User: What does the starting design look like, and how does it sit on its target?

Target, the iron-sulfur cluster assembly protein CyaY from Rhodocyclales: MEENEFNGLAEKVLAEIEAGLERSGADLDFELGAGGVLEVEFADGAKMVINRHAASREIWVAARSGGFHFRHDGSAWRDTRDGAELFAKLEALVSAQVGEPVTLR

Starting nanobody: QVQLQESGGGLVEAGGSLRLSCLGSGLTSSINEMGWFRQAPGKEREFVASIIFSIDLTNYADSVKGRFTISRDNAKNTVYLQMSSLKPEDTAVYYCAGNLINGGAVWGQGTQVTVSS

Predicted structure:
Amino acid sequence: MEENEFNGLAEKVLAEIEAGLERSGADLDFELGAGGVLEVEFADGAKMVINRHAASREIWVAARSGGFHFRHDGSAWRDTRDGAELFAKLEALVSAQVGEPVTLR
Amino acid sequence: QVQLQESGGGLVEAGGSLRLSCLGSGLTSSINEMGWFRQAPGKEREFVASIIFSIDLTNYADSVKGRFTISRDNAKNTVYLQMSSLKPEDTAVYYCAGNLINGGAVWGQGTQVTVSS
């Protein structure tokens, strides 16, 4: 995947995640910082970080349960270990942390 | 406008240690994350470790967790990779890479690490 194509896809998905967090109404705060680092803070003070990693052409998620890496397969962002779709994984992680079902799409 | 230069590579016995350095020069304020990749002969370049500068968040490949440590010296514009418990399969050219705030990546020229059995 070309660098410009990756940057465009990554910028788009980070904006979509940010918009989804805002629409969700979940008890959390978030901020998309420079360089595509989206930091999420939950009510109990736990943090989750979603960032683009240009050198590897991946989206990375650091959560309480561990780190996850996603690569774009041409149609969706897929976890490099288990193939799970990015938003499905994020919804599971956020829902577990908040203690109730959260949707981000 | 940003240049990265690796140093500290060399020959080391299995079980030994090395510290790699990556010195940034030029417009280094444009870098928000730096890390290390490696490439063994005949293999694809693979991720080793990274650090996000704004929050000091580190990340490691499973193959190096517990053995390698990435750290940063902001005053010297330098990122380090402390490698310990080295194995022959760690033999590779090690590259420093940086994520630019506006997107894209910058790469160093690489430093050879050879671990003898």

Advisor: The structures and outcomes here are all computational predictions, not measurements. Numbering is sequential along each chain.

The nanobody lies against the target's strands and neighbouring loops. In CDR1, N32 hydrogen-bonds to the backbone of target G35, and E33 to target N51. CDR2 packs against target V49 and N51, while CDR3 hydrogen-bonds to target R52 and A54. Framework residues F37, F47 and W107 cover target H53, A55 and W60, and D62 forms a salt bridge with target R81. Each variant changes the nanobody and is compared with the reference, the best design so far.

User: E33D changes the glutamate bonded to target N51. How does binding fare?

Advisor: Predicted binding is impaired, and no reliable pose emerges. Aspartate keeps the charge but is one carbon shorter, so it may not reach.

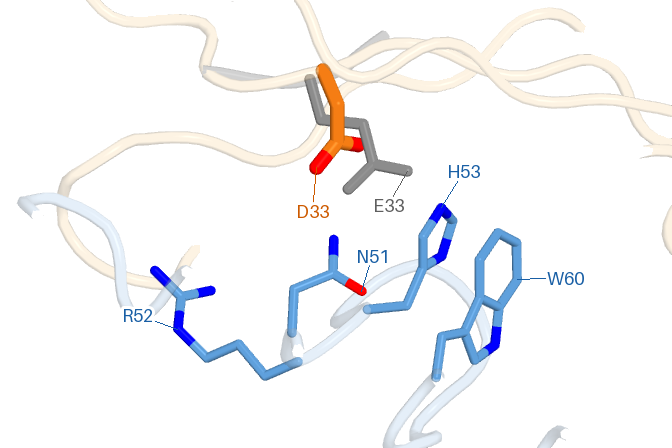
E33D beside target N51, R52, H53 and W60, with the old side chain gray, the new one orange and target residues blue. Throughout, dashed lines are the polar contacts of just the one model drawn; only those that persist from model to model count as bonds in the text.

User: G103 in CDR3 grazes target E3, N7 and R52. Does G103L weaken or strengthen the grip?

Advisor: It weakens the predicted grip and leaves the pose uncertain. The loop may need glycine's small size or flexibility.

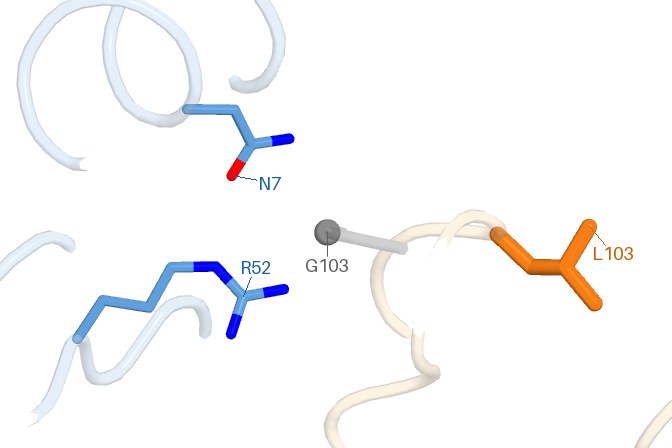
G103L overlaid on the reference pose, near target N7 and R52.

User: L100 in CDR3 hydrogen-bonds through its backbone to target R52. Does L100Y lose affinity?

Advisor: No, predicted affinity rises greatly, and L100Y becomes the reference. Y100 makes no consistent target contact, and nanobody N99 loses its bonds to the backbone of target R52 and A54. The contacts don't explain the gain.

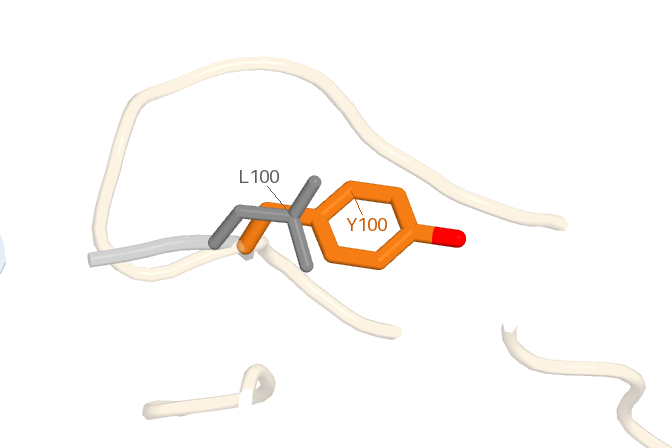
L100Y, with no target residue close enough to draw.

User: E33Q/G104I alters the partner of target N51 and a CDR3 glycine that brushes target E3, N7 and A54. Should I prioritize it?

Advisor: No, predicted binding falls sharply, with no dependable pose. Either the lost charge or the added bulk could be responsible.

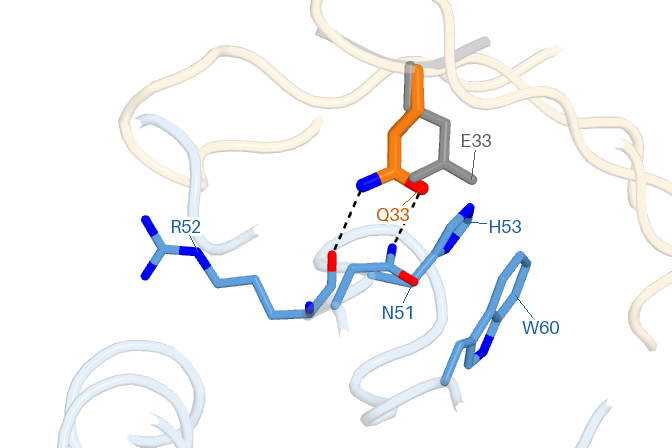
E33Q near target N51, R52, H53 and W60.

User: In CDR2, I52 rests on target N51, and I55 on target E39 and V49. Characterise the outcome of I52S/I55W.

Advisor: Predicted binding is severely impaired, and the placement is uncertain. Serine may leave a gap, or tryptophan may crowd the strands.

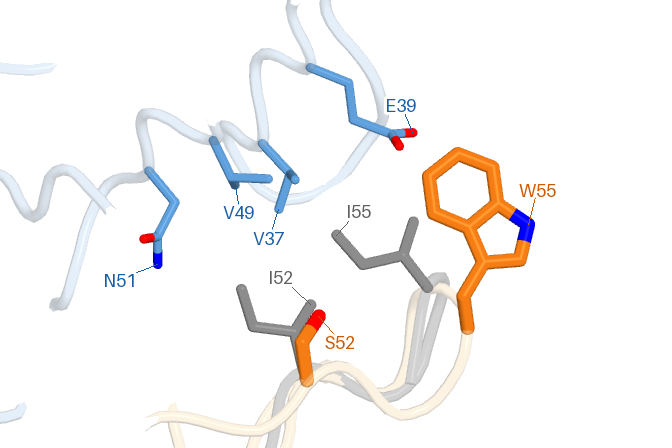
I52S/I55W overlaid on the reference pose, near target V37, E39, V49 and N51.

User: Does E33L, at the hydrogen bond to target N51, loosen or tighten the hold?

Advisor: The modelled hold is much looser, without a trustworthy pose. Leucine's side chain cannot hydrogen-bond, which probably matters here.

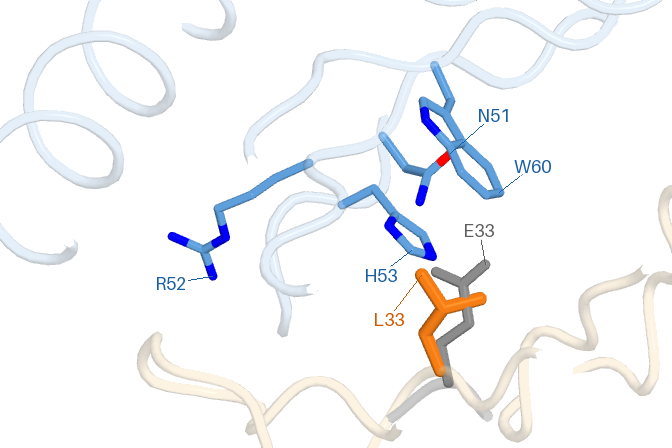
E33L overlaid on the reference pose, near target N51, R52, H53 and W60.

User: I52 lies against target N51, and G103 skims target N7 and R52. Does I52L/G103S cost affinity?

Advisor: Yes, predicted affinity drops steeply, and the pose is unresolved. Both changes are chemically modest, and this variant can't separate them.

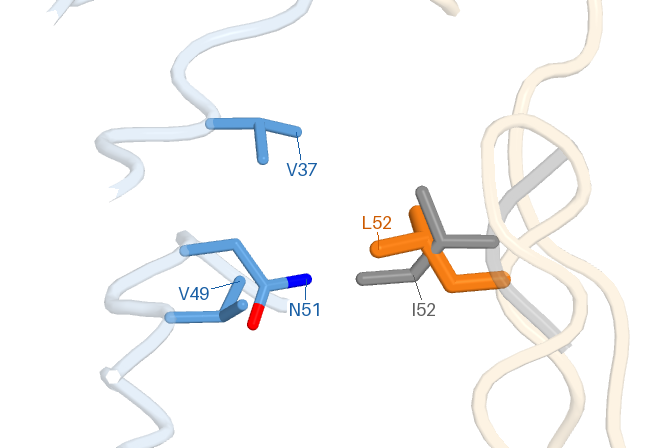
I52L near target V37, V49 and N51.

User: N99 now hydrogen-bonds to target H53 and the backbone of target A55, and packs on target A54. Nanobody A105 touches both alanines. Should I prioritize N99S/A105N?

Advisor: No, expected binding falls a long way, with no reliable pose. Serine may be too short for those bonds, or asparagine too large beside the alanines.

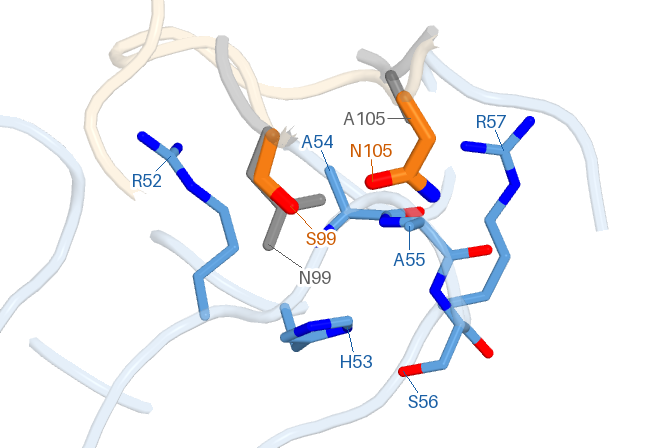
N99S/A105N overlaid on the reference pose, near target R52 through R57.

User: What is the outcome of N99S alone, at those contacts with target H53, A54 and A55?

Advisor: Predicted binding is again badly impaired and the pose uncertain, so this change suffices for a large loss. Asparagine's longer amide probably bridges partners that one hydroxyl cannot.

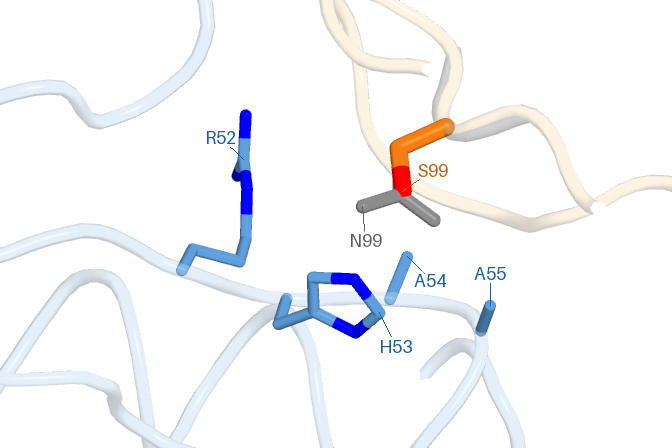
N99S overlaid on the reference pose, near target R52, H53, A54 and A55.

User: I52F/N99S combines that change with a ring in place of the isoleucine against target N51. Weaker or stronger?

Advisor: Far weaker in the prediction, with no settled placement. N99S could account for that, so all we learn of phenylalanine is that it offers no rescue.

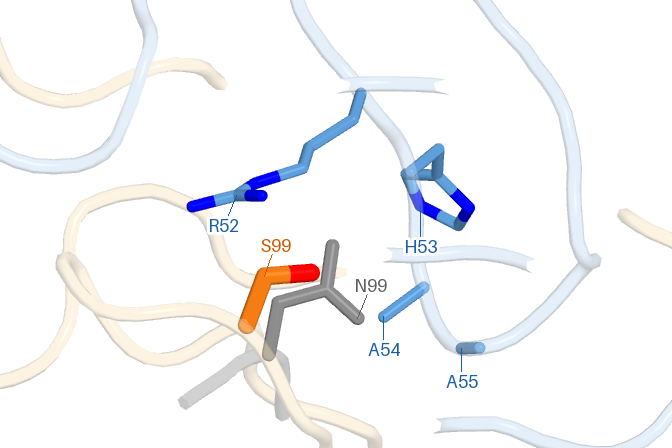
N99S near target R52, H53, A54 and A55.

User: Does I52L by itself, at the contact with target N51, lose affinity?

Advisor: No, it gains predicted affinity and joins L100Y in the reference. L52 packs on target V37. Nanobody E33, S50 and L57 gain contacts with target H53, W60 and A62 respectively, while A105 leaves target A54. Leucine branches farther from the backbone, which may seat CDR2 better. This also implicates G103S in the earlier pair's loss.

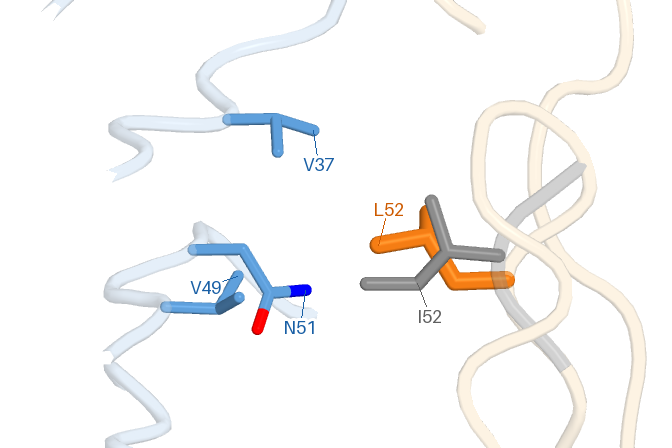
I52L near target V37, V49 and N51.

User: E33 now touches target H53 as well as bonding to target N51. Should I prioritize E33M?

Advisor: No, computed binding falls heavily, and the pose is unreliable. Methionine has the length but presumably misses the carboxylate's polar interactions.

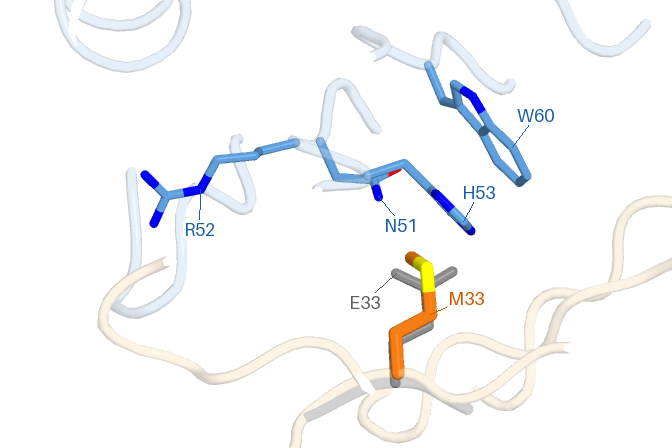
E33M near target N51, R52, H53 and W60.

User: L52 sits against target V37. Characterise the outcome of L52M.

Advisor: Predicted binding is greatly impaired, with no convincing pose. Both residues are hydrophobic, so the site seems to select for shape too.

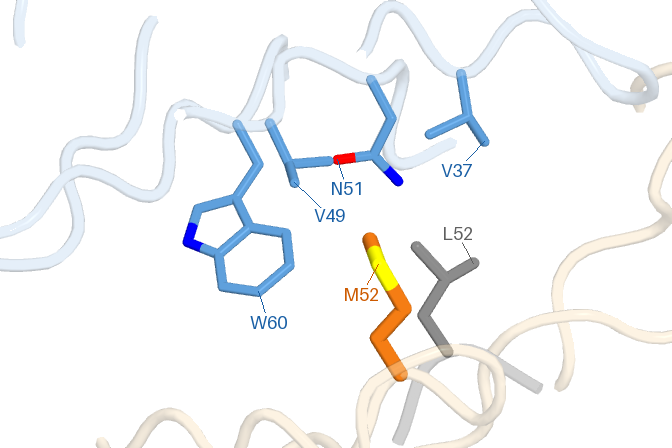
L52M near target V37, V49, N51 and W60.

User: I55 packs against target V49, and N102 in CDR3 just reaches target R52. Does I55V/N102S weaken or strengthen the grip?

Advisor: It strengthens the predicted grip, and both changes enter the reference. V55 packs on target E39, while S102 still only grazes target R52. Nanobody L52 gains contact with target N51, and I101 with target A34. Smaller side chains may let the loops settle closer, though neither change can be credited alone.

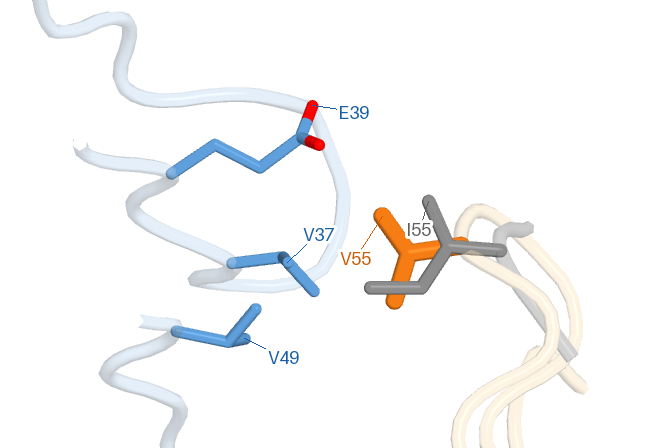
I55V near target V37, E39 and V49.

User: E33 meets target N51 and H53, and G103 brushes target E3, N7 and R52. Does E33G/G103Y lose affinity?

Advisor: Yes, a great deal in the prediction, and the pose is doubtful. Removing the carboxylate or burdening the CDR3 loop could each explain it.

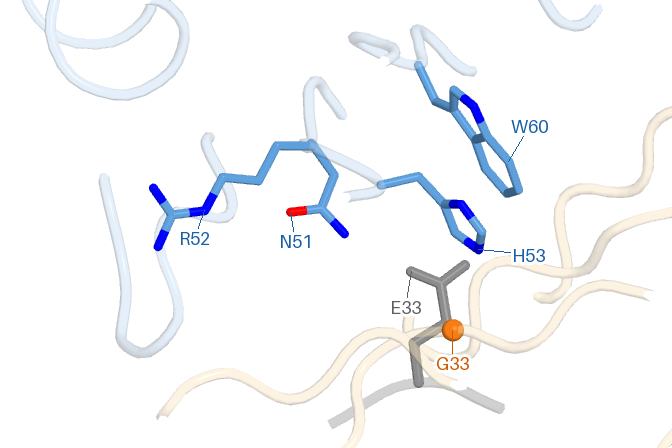
E33G near target N51, R52, H53 and W60.

User: On this newer reference, is E33M worth prioritizing at the contact with target N51 and H53?

Advisor: No, predicted binding falls sharply. M33 still touches target H53 but has no bond to target N51. Nanobody N99 loses its bond to target H53, and K65 comes near the like-charged target R81. The glutamate may support a wider polar network.

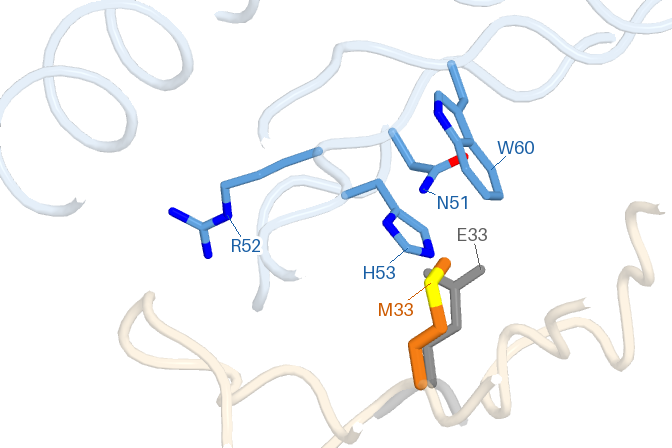
E33M beside target N51, R52, H53 and W60.

User: And what is the outcome of E33V, facing the same target N51 and H53?

Advisor: Predicted binding is strongly impaired. V33 hardly reaches either residue. Nanobody N99 gains packing on target A55 but again loses its bond to target H53, supporting the idea that it depends on E33.

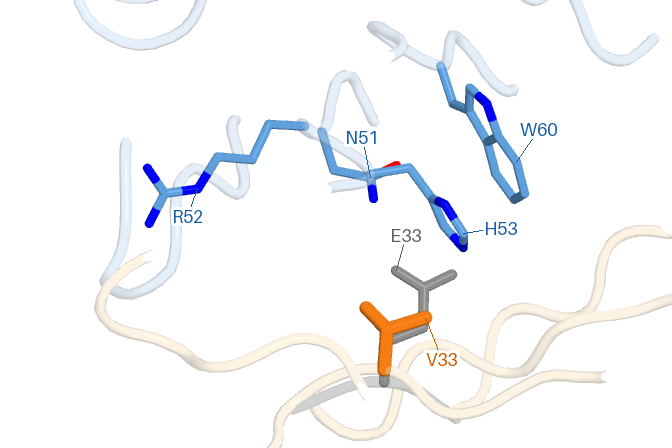
E33V near target N51, R52, H53 and W60.

User: L52 packs against target V37 and N51, and L57 against target V49 and A62. Does L52I/L57M loosen or tighten the hold?

Advisor: It loosens the modelled hold considerably. Both new residues keep those partners, and nanobody N32 and E33 gain hydrogen bonds to the target's G35 backbone and H53 respectively. However, S50 leaves target W60 and V55 leaves target E39. Poorer CDR2 packing may outweigh the new bonds, with either change contributing.

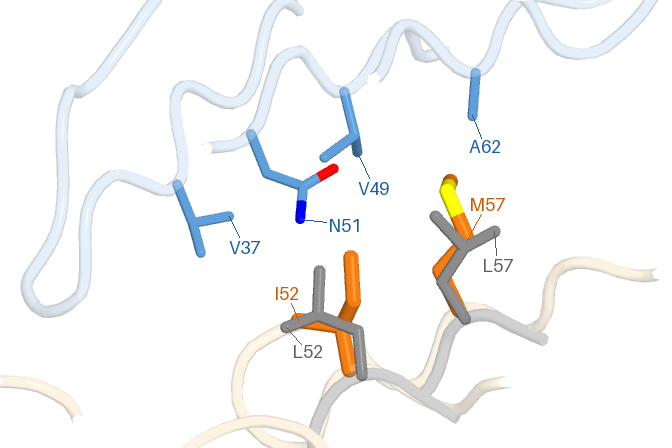
L52I/L57M near target V37, V49, N51 and A62.

User: Which design is best overall?

Advisor: I52L/I55V/L100Y/N102S, which has a confidently modelled interface and far better predicted binding than the start.

Its sequence: QVQLQESGGGLVEAGGSLRLSCLGSGLTSSINEMGWFRQAPGKEREFVASILFSVDLTNYADSVKGRFTISRDNAKNTVYLQMSSLKPEDTAVYYCAGNYISGGAVWGQGTQVTVSS

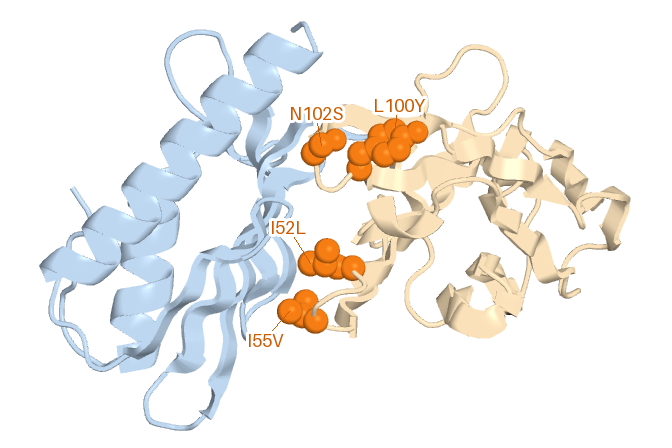
The final complex, with the target pale blue, the nanobody pale orange and side chains that differ from the start as orange spheres.

User: What does this target want from a binder?

Advisor: The predictions favor a polar core, with nanobody E33 bonded to target N51, and N99 to target H53 and the A55 backbone. Beside it, they favor aliphatic CDR2 packing: L52 on target V37 and N51, L57 on target V49 and A62, and V55, introduced together with S102, on target E39. Tyrosine is preferred to leucine at nanobody position 100, for unclear reasons.

The framework's aromatic contacts with target H53, A55, W60 and H69, and its salt bridge to target R81, are present in the best design but untested. The predictions argue against shortening or neutralizing nanobody E33, putting serine at 99 or methionine at 52, and giving G103 a side chain.